Designing a minibinder against Oleidesulfovibrio PilZ

The target is the type IV pilus assembly protein PilZ from Oleidesulfovibrio, possibly a single domain of it. Target sequence: MDDRRRRLRVPARYAVHLEYGGSRNRALTLDLSLRGALCIAHPPLPVGAACRFLLTLAEGYELSVDAEVVRAESDETALRFTAMSPETYAHLRNMVELLAGDADGVEAEETVPFQ

The binder has 79 residues. Starting sequence: MSEEERRKRMRSLLRYIIHQLKNEEEIYDTQGEMLRAIMEENGLEGDEDLNEIVDELAQKKAEYAALRLKVERALKKYE

Predicted starting complex, target first:
């Protein structure tokens, strides 16, 4: 089993905001990793744009990541994450790890622990 | 495993389910909003097929909200 598949990009469906030029635009993620996200955004952001990737968690807590647009085609916007706080990184890591388990489609079976 | 540990795990699972349901609600809301914005930009506000899609997206959001409320009520039993 390849560690790359567990950690790189996972299918992820989240409603997010991209903050650019003083405006917040709604976007939908298609996949997510610790290094970036692929989103549907309309209108698409220009390549090279610096923006903030914003994901609202429960109770109004907002996960905030600085990002740069590295590709923008056919309304798909590919973001590279450039900066985040350690707290944000910890939340994002937890999300990606959980999604990677679900994305693998592994059937969970209870195993008997070694005696 | 203690009863306290079993209750804590149930609370964690129910909160996770609530979070996922809220995310689904927001996804359908966002899709509807994006579709309406594109319709306005193209002069398609009167298109019956597109309006039906908007309505179905809103119905999906409502279905997830109803389930979330049921899970929230269940969570209260473990708090």
């Amino acid at each position: 089993m390849d560690d790359r598949r567990r950690r790189l990009r996972v299918p992820a469906r989240y409603a997010v905001h991209l903050e650019y030029g003083g405006s917040r635009n709604r976007a939908l993620t298609l996949d997510l990793s610790l290094r970036g996200a692929l989103c549907i955004a309309h209108p698409p952001l220009p390549v090279g744009a610096a923006c903030r990737f914003l994901l609202t968690l429960a109770e109004g807590y907002e996960l905030s990541v600085d990002a740069e647009v590295v590709r923008a085609e056919s309304d798909e916007t590919a973001l590279r994450f450039t900066a985040m706080s350690p707290e944000t990184y910890a939340h994002l890591r937890n999300m990606v790890e959980l999604l990677a388990g679900d994305a693998d489609g592994v059937e969970a079976e209870e195993t008997v622990p070694f005696q | 495993m203690s009863e306290e540990e079993r209750r804590k795990r149930m609370r964690s699972l129910l909160r996770y389910i609530i979070h996922q349901l809220k995310n689904e609600e927001e996804i359908y809301d966002t899709q509807g909003e994006m579709l309406r914005a594109i319709m306005e930009e193209n002069g398609l506000e009167g298109d019956e097929d597109l309006n039906e899609i908007v309505d179905e997206l809103a119905q999906k959001k409502a279905e997830y909200a109803a389930l979330r409320l049921k899970v929230e009520r269940a969570l209260k039993k473990y708090e």

The site on the target is mostly β-strand, taking in R13 to A15, R26 to L28, I40 and L55 to L57, with A41, H42 and A58 in loops. The binder lays its first helix across this surface, and all the mutations below fall in that helix. Every structure and effect described here is computed, and none has been measured. Each step is compared with the parent sequence, the best design up to that point.

The first step, K22E/E24Q, gives a binder predicted to be looser than the parent sequence. Binder K22 has no stable contact with the target, while E24 forms a salt bridge with target R13. The variant cannot be placed reliably on the target. Losing the charge pair is a plausible cause, but the charge reversal at 22 may contribute too.

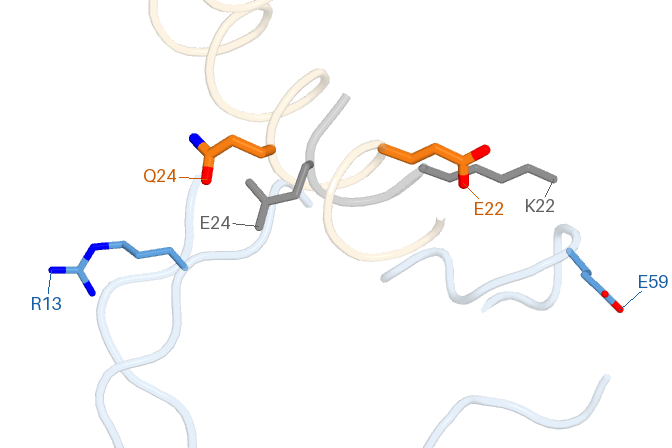
K22E/E24Q with target R13 and E59, showing old side chains in gray, new ones in orange and target residues in blue. Dashes in these pictures mark polar contacts in a single prediction; some don't hold up in repeat predictions, and the text doesn't count them.

Predicted binding after H19Y is stronger. The histidine rests against target L57. Tyrosine keeps that contact, extends to target Y14 and A58, and hydrogen bonds to the backbone of T56. The larger ring and its hydroxyl appear to suit a patch that offers both nonpolar surface and an available backbone group. H19Y joins the parent sequence.

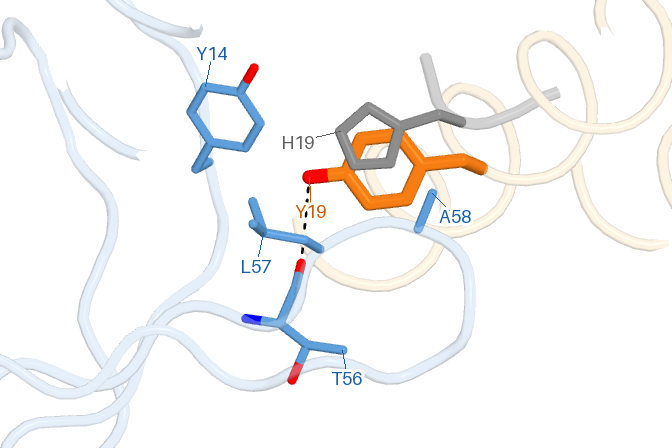
H19Y with target Y14, T56, L57 and A58.

With N23Q/D29E, modelled affinity falls far below that of the parent sequence. Binder N23 hydrogen bonds to the backbone of target R13 and A15 and lies against Y14, while D29 pairs with target R26. The variant has no dependable docked arrangement. Both mutations keep the functional group and add a methylene, which suggests that reach matters at one or both positions.

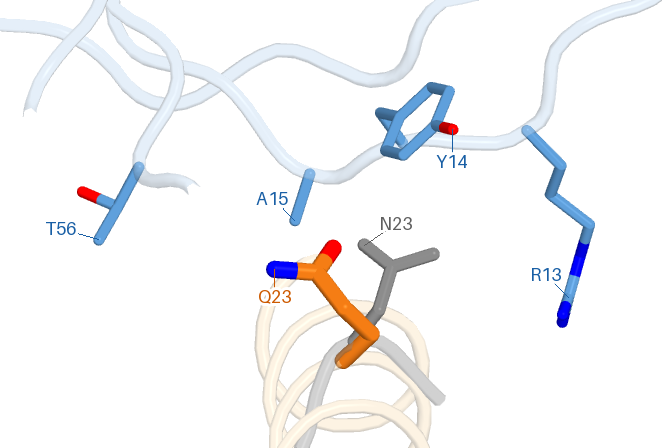
N23Q with target R13, Y14, A15 and T56.

Computed binding strength for M39A seems level with the parent sequence. Neither side chain makes a lasting contact with the target, so trimming the methionine has little to disturb. M39 stays.

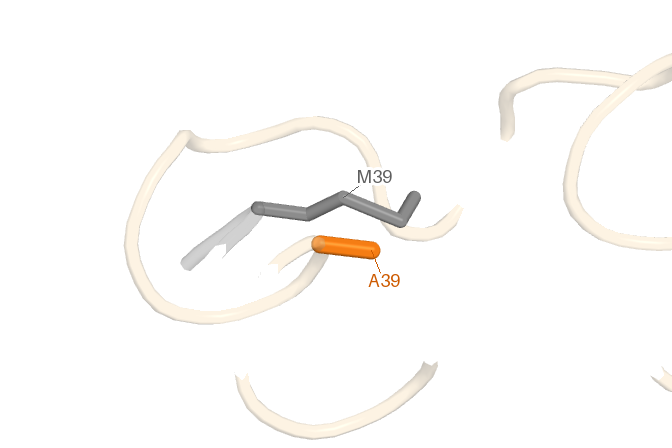
M39A, with no target residue near enough to draw.

Under M34F, the interaction is predicted to be strongly favoured. Methionine touches target A27, I40 and A41. Phenylalanine gives up A27, keeps the other two and adds R26 and H42, while binder I27 gains a contact with target A15. A flat, rigid ring probably covers this patch better than a flexible chain. M34F is carried forward.

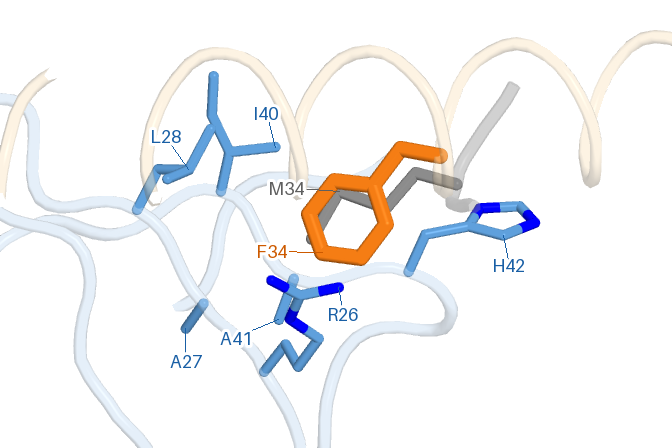
M34F with target R26, A27, L28, I40, A41 and H42.

If the binder carries N23H/E41A, it is expected to bind much less strongly. The mutations replace the asparagine that bonds to the target backbone and remove the hydrogen bond from binder E41 to target H42. No reliable binding mode emerges, and the loss cannot be assigned to either mutation.

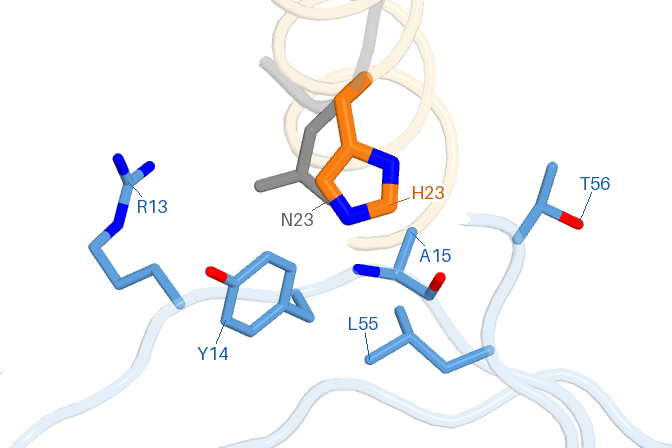
N23H with target R13, Y14, A15, L55 and T56.

F34H yields a binder likely on par with the parent sequence in the model. Histidine still sits against target A41 and H42, and trades the packing with R26 and I40 for a hydrogen bond to the R26 backbone. A polar ring can apparently stand in for a nonpolar one here. With no clear gain, F34 is retained.

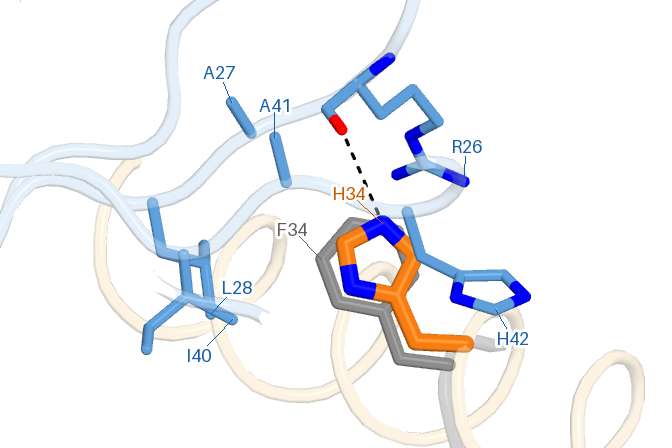
F34H with target R26, A27, L28, I40, A41 and H42.

Binding after L13K/L21A is computed to be stronger. Neither binder position makes a persistent contact with the target before or after, so the contacts do not explain the gain. Removing two leucines could affect the binder's own fold or surface, but that is conjecture. Both mutations enter the parent sequence.

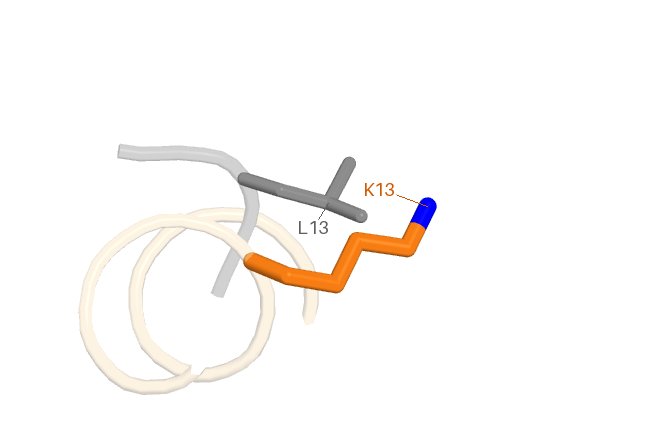
L13K, with no target residue within drawing range.

For Y16P/Y28L, predicted affinity is lowered. Binder Y16 only grazes target A58, and binder Y28 only grazes target R13; their replacements make no steady contact. Elsewhere, binder Y19 loses its packing against target T56 and binder E26 loses its salt bridge to target R26. Proline lacks a backbone NH and may distort the helix, though it is not tested alone.

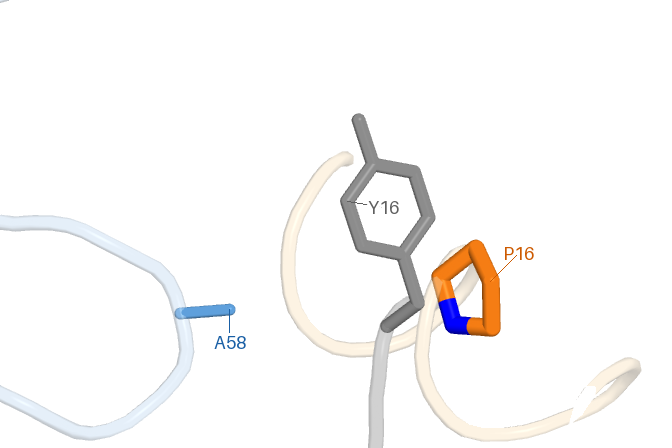
Y16P with target A58.

Modelled binding strength for E33W is far below that of the parent sequence. Binder E33 forms a salt bridge with target R26, whereas tryptophan only lies against it. The bridge from binder E26 to the same arginine also disappears, and a new contact between binder F34 and target L28 does not compensate. This arginine seems better served by a carboxylate at 33 than by a large ring.

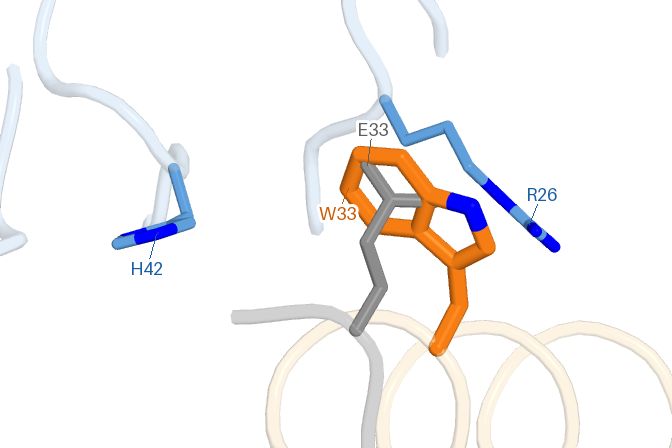
E33W with target R26 and H42.

N23D/E33I is predicted to disfavour the interaction heavily. Aspartate at 23 keeps the contact with target Y14 and the hydrogen bond to the A15 backbone, but loses the bond to R13, presumably because a carboxylate cannot donate a hydrogen bond as an amide can. Isoleucine at 33 replaces the salt bridge to target R26 with packing. Either change could account for much of the drop.

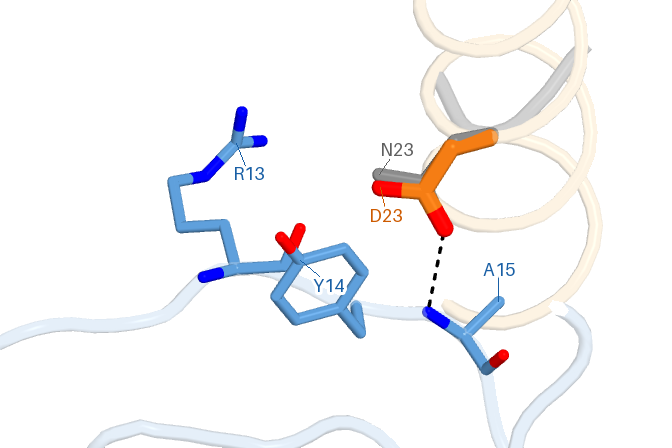
N23D with target R13, Y14 and A15.

Given E33Q, the binder is expected to hold the target less strongly. Glutamine is nearly the shape of glutamate, and it both hydrogen bonds to target R26 and packs against it, but it cannot form the salt bridge. This is the clearest sign that the negative charge itself matters at 33.

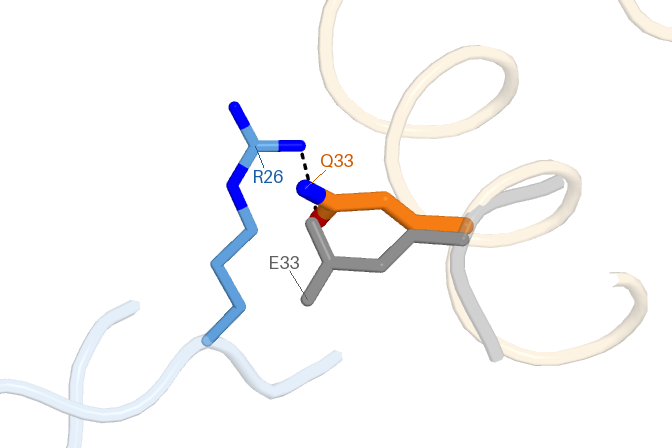
E33Q with target R26.

N23Q by itself gives a binder modelled as looser than the parent sequence. Glutamine keeps the hydrogen bond to the backbone of target A15, but loses the bond to R13 and the packing against Y14. Binder E26 picks up a contact with target A15, which is not enough. The longer side chain probably carries the amide past the position where it can meet both backbone sites.

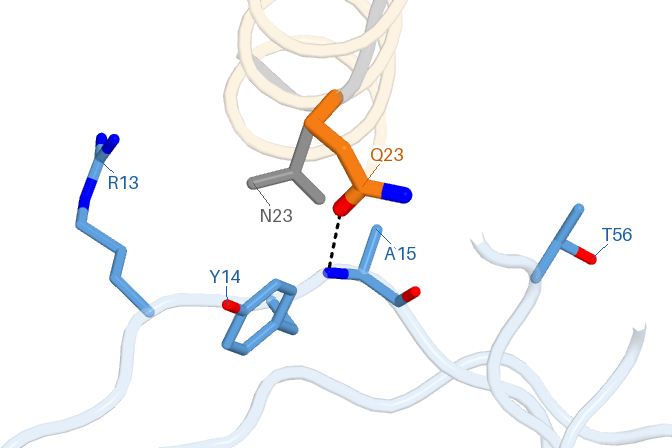
N23Q with target R13, Y14, A15 and T56.

Predicted binding after N23S/D29I is much weaker. Serine just brushes target R13 and Y14 and makes neither of asparagine's backbone hydrogen bonds, apparently being too short. Isoleucine at 29 hardly reaches target R26, where aspartate forms a salt bridge. Binder Y19 also loses contact with target Y14. The two mutations' shares of the loss cannot be separated.

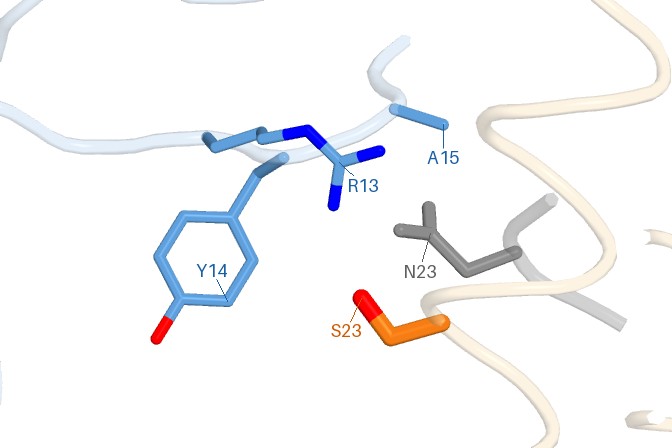
N23S with target R13, Y14 and A15.

With F34Q, computed affinity drops sharply. Like histidine, glutamine hydrogen bonds to the backbone of target R26, but of phenylalanine's packing partners it keeps only H42. Since histidine holds level and glutamine does not, the hydrogen bond alone seems insufficient. The likely preference is for a ring that lies against both target A41 and H42.

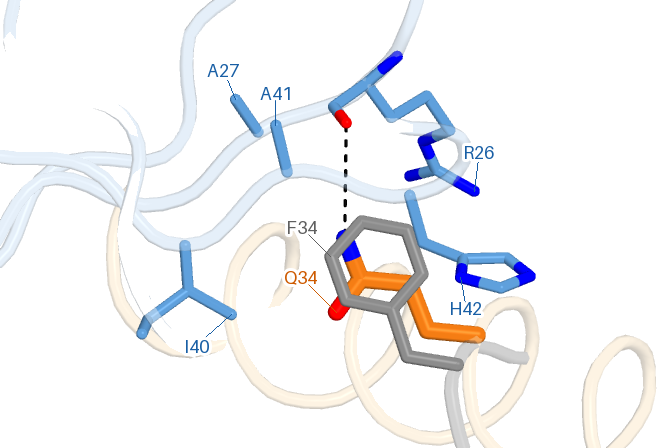
F34Q with target R26, A27, I40, A41 and H42.

In the model, binding strength for E33F/I38M is lower than for the parent sequence. Methionine at 38 touches target H42 just as isoleucine does. Phenylalanine at 33 rests on target R26 without a salt bridge, and that arginine also loses its bridge to binder E26 and its hydrogen bond to binder T30. This resembles the other replacements of E33, although an effect of I38M cannot be excluded.

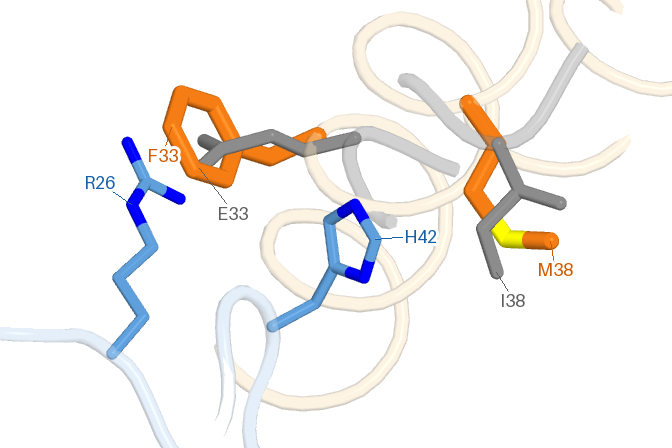
E33F/I38M with target R26 and H42.

Under T30N/Q31D, the interaction is expected to be strongly disfavoured. In the parent sequence, binder T30 hydrogen bonds to target R26 and packs against R26 and L28, and binder Q31 also leans on L28. The variant has no trustworthy placement on the target. Losing threonine's methyl group and putting a charge beside a leucine are both plausible costs.

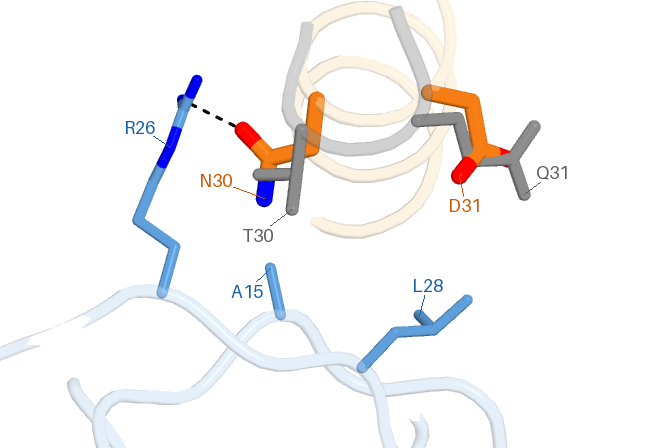
T30N/Q31D with target A15, R26 and L28.

The best design overall is L13K/H19Y/L21A/M34F, which has a confidently modelled interface and is predicted to bind far better than the start. Final sequence: MSEEERRKRMRSKLRYIIYQAKNEEEIYDTQGEFLRAIMEENGLEGDEDLNEIVDELAQKKAEYAALRLKVERALKKYE

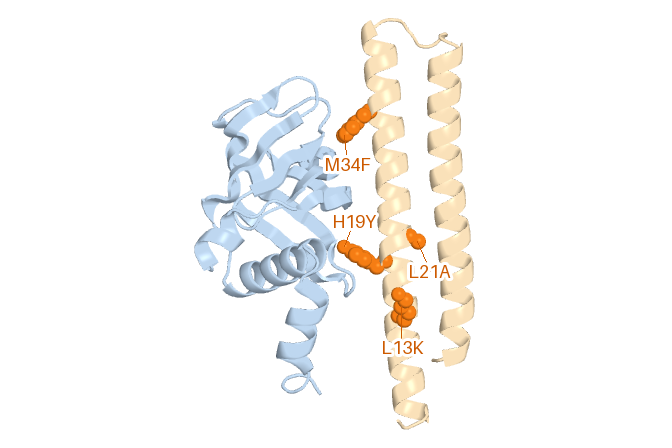
The final complex, with the target in pale blue, the binder in pale orange and the side chains that differ from the start as orange spheres.

The predictions favour a helix with aromatic side chains at binder positions 19 and 34. Tyrosine at 19 covers target Y14, L57 and A58 and bonds to the T56 backbone. At 34, phenylalanine or histidine lies against target A41 and H42, while methionine and glutamine do much less well than phenylalanine. Between them, position 23 favours asparagine, the only residue tried that is seen bonding to the backbone of both target R13 and A15.

Target R26 is met by binder E26, D29, T30 and E33, and the evidence for keeping a negative charge is firmest at 33. The rest of the modelled interface has binder E24 paired with target R13, I27 on target R13 to A15 and L28, Q31 on target L28, and I38 and E41 at target H42. None of these is changed alone, so keeping them is a cautious default. Away from the interface, the predictions favour K13 and A21 as a pair and are indifferent to alanine at 39. They argue against resizing or charging N23, replacing E33 with a neutral or bulky residue, giving up the ring at 34 and, less certainly, placing a proline in the binding helix.